Designing a minibinder against Endonuclease III

A tryptophan set between two histidines marks this site on Endonuclease III from Haloferacaceae. Nearby lie an arginine-rich helix and a glycine-rich loop.

Target sequence: MTNSRNSPDDDPRNSPDENPTVHSLDPAVLGTDDDPLALGSRSPVGTYALVFDAPAATIDVGALGEHRVSAGAYVYVGSAFGTGGLRRVLRHRRVAAGDHDARHWHVDYLGGHPAVGLARVVCVTDRDVECAVATELASSLGATAVDGFGSSDCSCDAHLARGDSVETATPLVEAAFRSKM

Starting binder, 93 residues: MLKRLSKNKFLLIMDLKTPGKKIYRADVIFKVYLGDKEPAIESMDAFLFDPETGENVTKEILYTDEIFDQIEDQIDEALKKYGSSGENVFDYL

The two are predicted to dock like this:
């Protein structure tokens, strides 16, 4: 197998898709001057994961009814290629902080539960890897915690996976994003 | 104006007011989870048009909390009217 050794065109040039950066962030950084996504002034598109820290609790997921969830880290994967892009994560943070009472989305019922906190956000810009990441996390973290939770019209079964803790789950989420870019 | 596109997918055409006083035409495509209880939003995409030029300005607008809230409130209002109106009520069957 021959290599193209003498081509200057082989330099790794950054295009939006060539060298994507996986961002693993404290939610409090988003929208501040330290936010690498600049969500205070920009609306980049991409794929995101919300890492929630939850006790054992019963949550009411609207039309899905009440569900008993075990203590752990709950990872929701979503796509932000529509209007607003990754600024949607700011809305999810507002719900998780108790600053928004609306429960329109399945994730609102989990994130808005008073004992649940949003601990991390992991995301990538310009890549639509929602189903691929969700499938990887189902394997590496475990099966879905709530049947039908967050399901979409993609072929994957669920967008919510459970890990033992935020500390152990976060590196696995980061790896899942890096492997699917 | 709410139009059902498929069993769980809808188009909402609405006016979107921004802090700068400009009103845009928003075409909001959204999906809901099917069930016997009030539906929850599964996904939502809004496409914005300048009412004077007709240009798609979706990528030029910064989506603030107030804009997200306005769209979600209009979705909720439209779904309540749809579910209670004989004019627009169709079984999913």

The binder's fourth strand runs past target H104, W105 and H106 to the loop at G82 and T83, while its first helix faces target R87, R88, R91 and R94. Nothing here was measured in a laboratory: all structures and effects on binding are a model's predictions. Each round makes substitutions in the reference, meaning the best binder so far.

Round 1. Y63F, in a binder loop, leaves predicted affinity about the same. Either ring rests against target T83 and G84, with the backbone hydrogen-bonded to R87, so the hydroxyl appears dispensable. The reference keeps tyrosine.

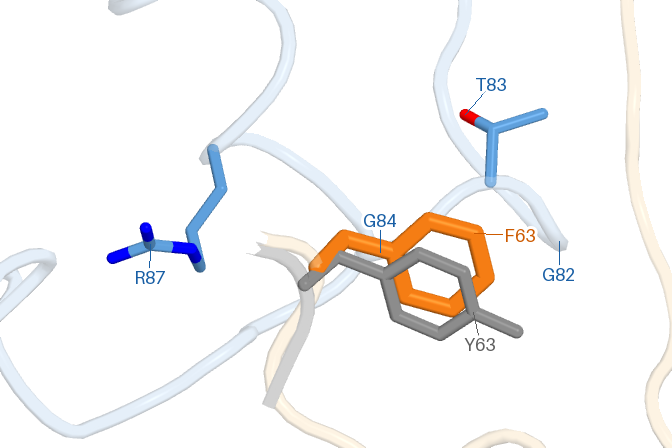
Y63F beside target T83, G84 and R87, with the old side chain gray, the new one orange and target residues blue. These views use one predicted model apiece and draw its polar contacts as dashes; the description keeps to bonds found in a majority of the models.

Round 2. A46R, on the fourth strand, is predicted to bind worse. Alanine touches target T83 and bonds to it through the backbone, whereas arginine cannot be placed with confidence. Its length may be hard to accommodate, and alanine stays.

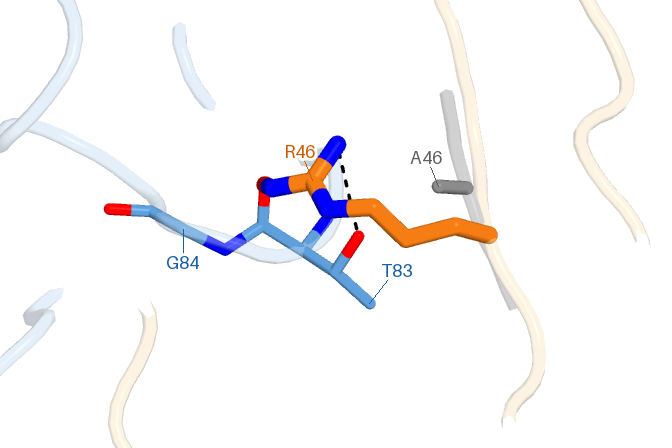
A46R with target T83 and G84.

Round 3. With L34P, D36T and E38K in a loop and A40L on the fourth strand, the modelled interface improves. P34 gains packing and a backbone hydrogen bond with target A63, while T36 and K38 only graze the target. L40 keeps alanine's contact with target H106 and also reaches Y109, and binder Y33 gains a hydrogen bond to the backbone of target G150. The added packing plausibly helps, though no single substitution can take the credit. All four enter the reference.

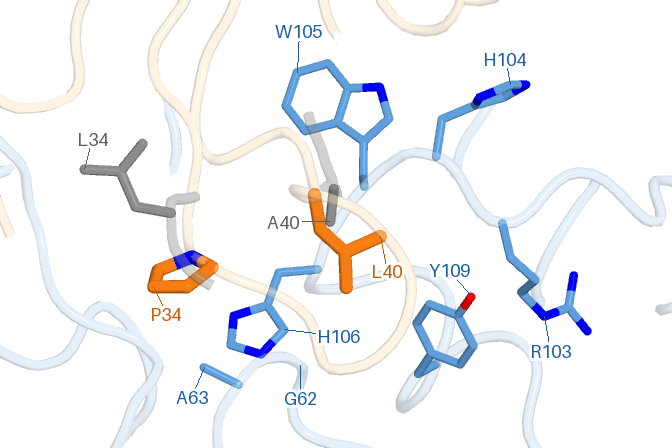
A40L and L34P near target A63, H106 and Y109.

Round 4. Y63L raises predicted affinity and is carried forward. Leucine retains the contact with target T83 and the backbone bond to R87 but leaves G84, and binder Y33 loses its hold on target G150. These losses do not explain the gain.

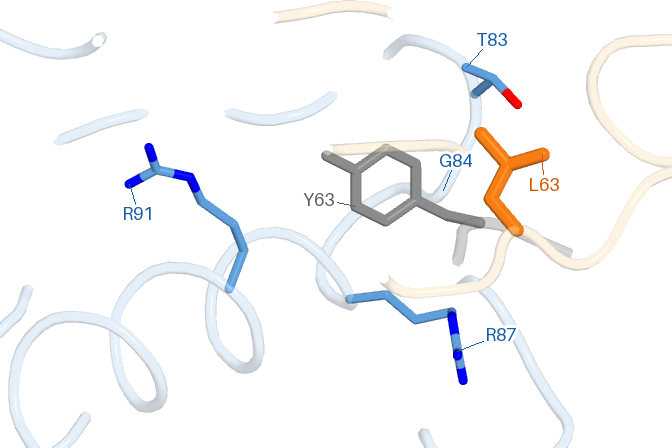
Y63L among target T83, G84, R87 and R91.

Round 5. A46V is predicted to bind far worse. Valine keeps the backbone pairing with target T83 and adds contact there, but neighboring binder D45 loses its packing against target F81 and its salt bridge to R88. Taken with A46R, this suggests that a larger side chain unsettles the strand. The reference is unchanged.

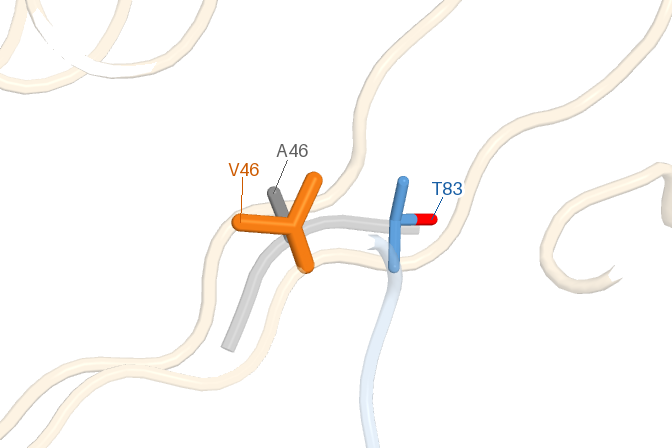
A46V next to target T83.

Round 6. With L40G, the modelled interface deteriorates sharply. Leucine lies against the rings of target H106 and Y109, while glycine merely brushes H104 and H106. Lost nonpolar packing and a more flexible strand are both likely costs, and leucine remains.

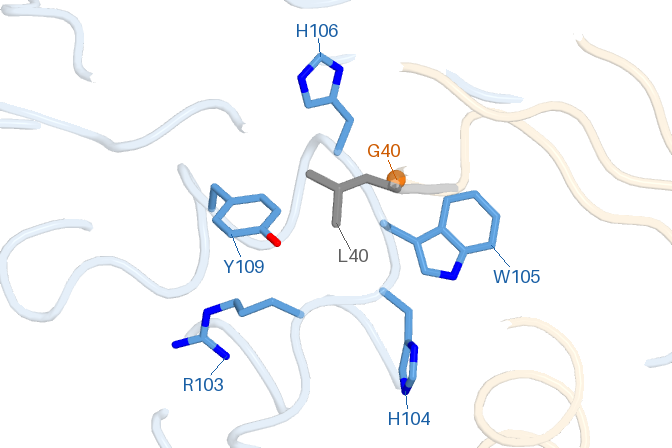
L40G with target H104, H106 and Y109.

Round 7. R4K, L40K, I41L and F47Y together make predicted affinity fall steeply, and none is kept. Position 4, on the first strand, has no stable target contact, and L41 and Y47 repeat their predecessors' contacts. K40 still touches target Y109 and bonds to the R103 backbone, but leaves H106. Elsewhere the binder gains bonds to target R91 and loses contacts with G148 and F81. A charge replacing L40 is a reasonable suspect, but it is not tested alone.

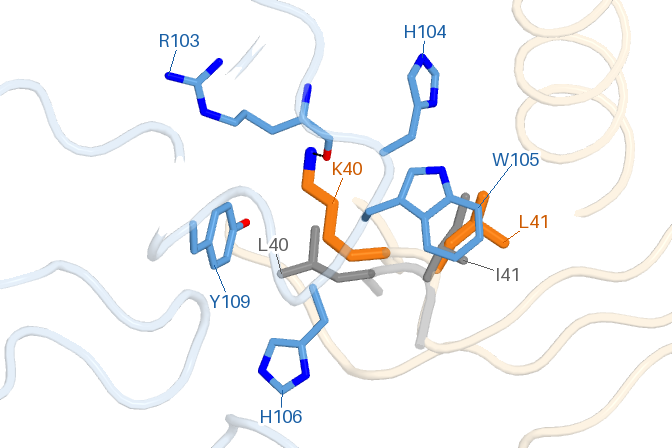
L40K and I41L along target R103 to H106 and Y109.

Round 8. I41Y, on the fourth strand, is predicted to bind much worse. Isoleucine nestles against target H104 and W105 while its backbone pairs with H104 and H106. Tyrosine adds a hydrogen bond to H104 but loses the H106 pairing, and the binder also gives up bonds to target G148 and F81. The bulky ring may displace the strand. Isoleucine stays.

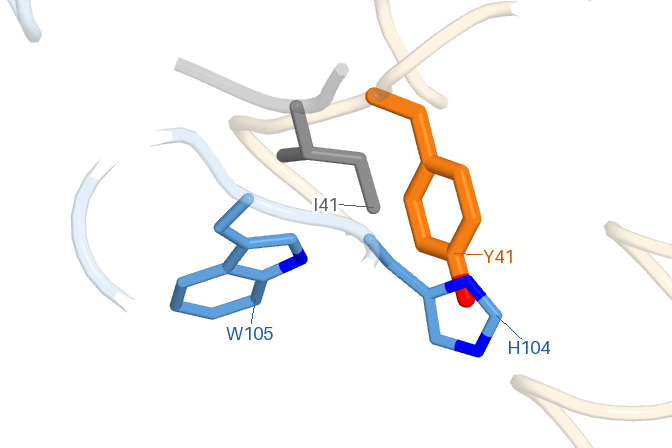
I41Y against target H104 and W105.

Round 9. Predicted affinity falls with I41M, which is set aside. Methionine still touches target H104 and W105, yet the backbone bond to H106 disappears again. Being nonpolar seems insufficient here; isoleucine's branching next to the backbone may better support the strand's shape.

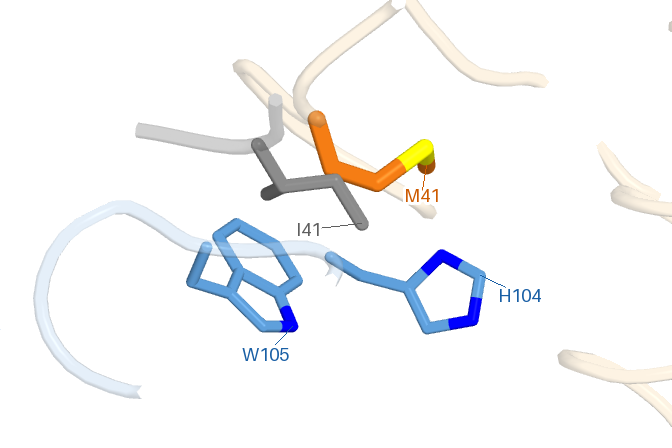
I41M beside target H104 and W105.

Round 10. D45L, further along that strand, makes the modelled interface deteriorate greatly. Aspartate hydrogen-bonds to the backbone of target F81 and G82 and forms a salt bridge with R88. Leucine retains only packing against F81. This spot appears to need a carboxylate, and the reference keeps it.

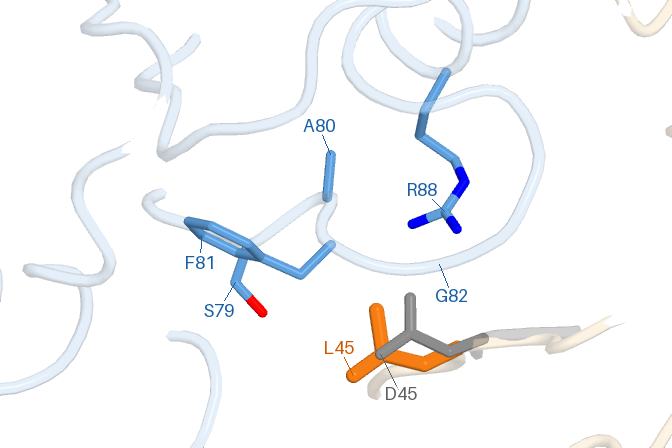
D45L with target F81, G82 and R88.

Round 11. E72K, in the first helix, sends predicted affinity far down and is discarded. Glutamate forms a salt bridge with target R91 and a hydrogen bond with W105; lysine only touches H104. Binder I41 also loses its contacts with target H104, although new contacts appear with target L64 and D153. Reversing a charge beside an arginine probably replaces attraction with repulsion.

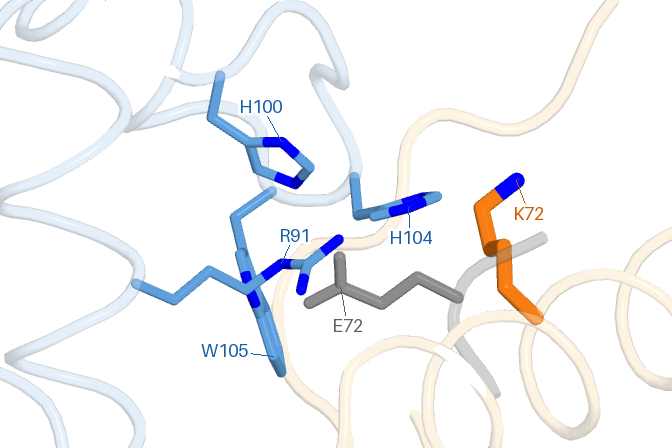
E72K near target R91, H104 and W105.

Round 12. The combination I41A, M44V and L63Y is predicted to bind worse. A41 has no lasting target contact, V44 loses methionine's packing against target W105, and Y63 adds contact with target G84. Binder D45 also lets go of target F81 and R88. Stripping nonpolar cover from the tryptophan may be responsible, though the effects cannot be separated. The reference stands.

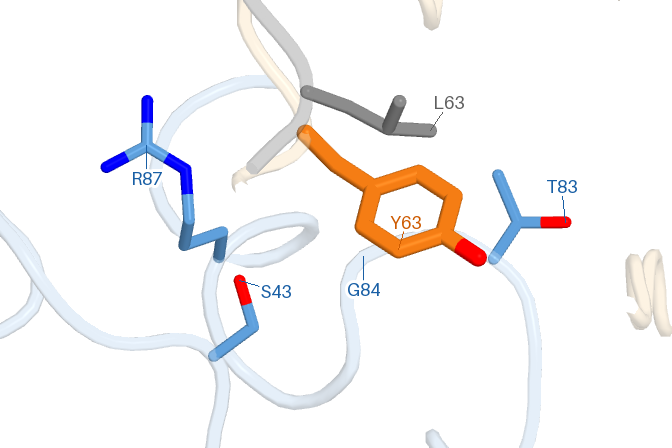
L63Y with target S43, T83, G84 and R87.

Round 13. With K38F, predicted affinity falls a long way. In the current reference, this loop lysine hydrogen-bonds to the backbone of target R103. Phenylalanine has no side-chain donor and finds no stable contact, which may account for the loss. Lysine is retained.

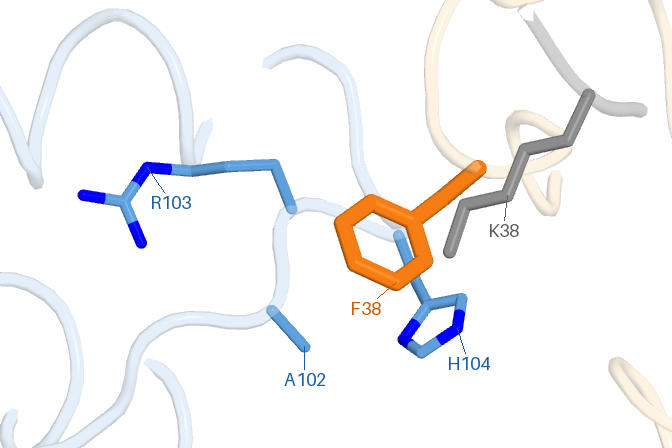
K38F near target A102, R103 and H104, with the old binder laid onto the new pose.

Round 14. E42D, on the fourth strand, improves the modelled interface and joins the reference. The shorter acid keeps the backbone bond to target Y76 but no longer reaches S151 or S152, and binder Y33 loses its bond to target G148. The contacts offer no clear reason for the improvement.

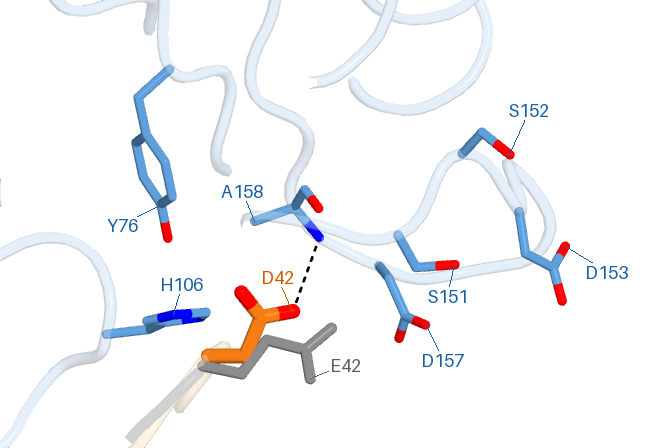
E42D among target Y76, S151 and S152.

Round 15. A binder carrying K21G, K22E and L63Y is predicted to bind better, and becomes the reference. Positions 21 and 22, on the third strand, have no persistent target contact before or after. Y63 loses leucine's contacts with target T83, G84 and R87, while binder Y33 regains packing against target G150. Less positive charge might suit this arginine-rich site, but the contacts do not establish a cause or single out a substitution.

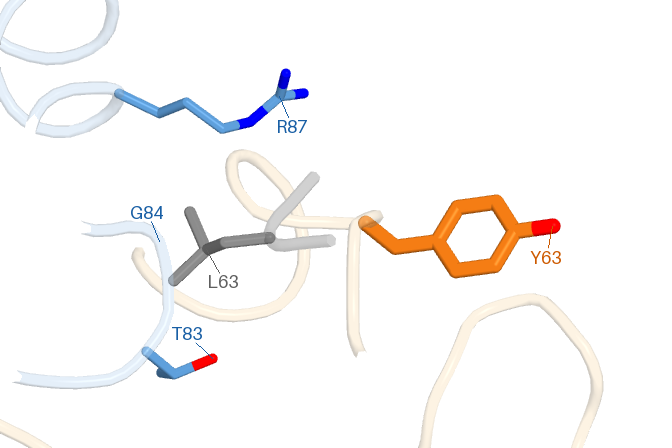
L63Y shown with target T83, G84 and R87.

Round 16. Under E72L, the modelled interface deteriorates severely. Leucine touches target H104 but forms neither the R91 salt bridge nor the W105 hydrogen bond. Binder K38 also loses its bond to target R103, and binder F68 its contact with target R87. Since a neutral residue fares poorly, as lysine does, the acid itself seems to matter. Glutamate stays.

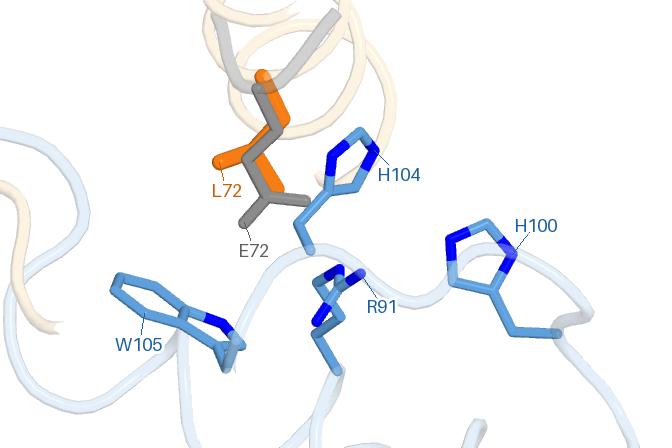
E72L beside target R91, H104 and W105.

Round 17. K38E, D42S and D45E together are predicted to bind far worse, and are not adopted. E38 trades the bond to target R103 for contact with A63. S42 preserves the backbone bond to target Y76, and E45 keeps aspartate's interactions while adding target S79 and A80. Losing the lysine would fit the K38F result, but the other substitutions may contribute.

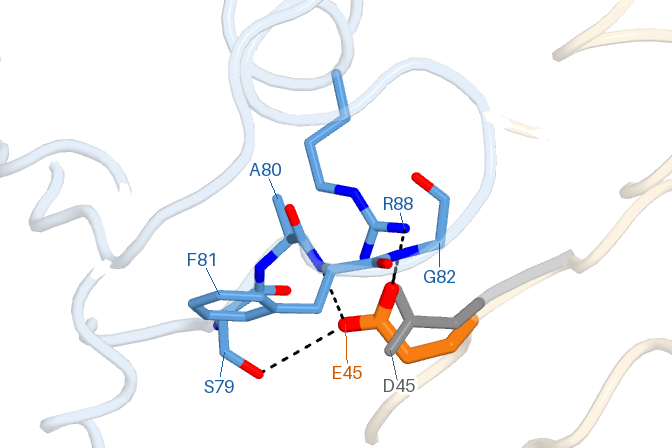
D45E with target S79 to G82 and R88.

The best design overall is the reference from round 15. It has a confidently modelled interface and is predicted to bind far better than the start. It carries K21G, K22E, L34P, D36T, E38K, A40L and E42D, with position 63 back at tyrosine.

Final sequence: MLKRLSKNKFLLIMDLKTPGGEIYRADVIFKVYPGTKKPLIDSMDAFLFDPETGENVTKEILYTDEIFDQIEDQIDEALKKYGSSGENVFDYL

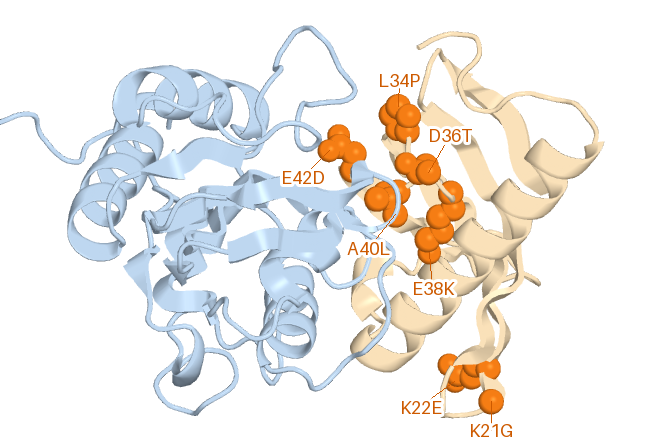
The final complex, with the target pale blue, the binder pale orange and side chains that differ from the start as orange spheres.

Against this target, the predictions favor a binder strand whose backbone pairs with target H104, H106 and T83. Along it, they prefer leucine at 40 against target H106 and Y109, isoleucine at 41 against target H104 and W105, and aspartate at 45 between target R88 and the F81–G82 backbone. The shorter acid is preferred at 42, and a small alanine at 46. Just before the strand, lysine at 38 supplies a donor for the backbone of target R103.

On the helix, the predictions favor glutamate at 72, linking target R91 and W105. Binder D65 and D69 pair with target R94 and binder F68 lies across the other arginines, though these positions are never varied. The changes to avoid are removing the acid at 45 or 72, enlarging 46, and placing glycine at 40, tyrosine or methionine at 41, or phenylalanine at 38.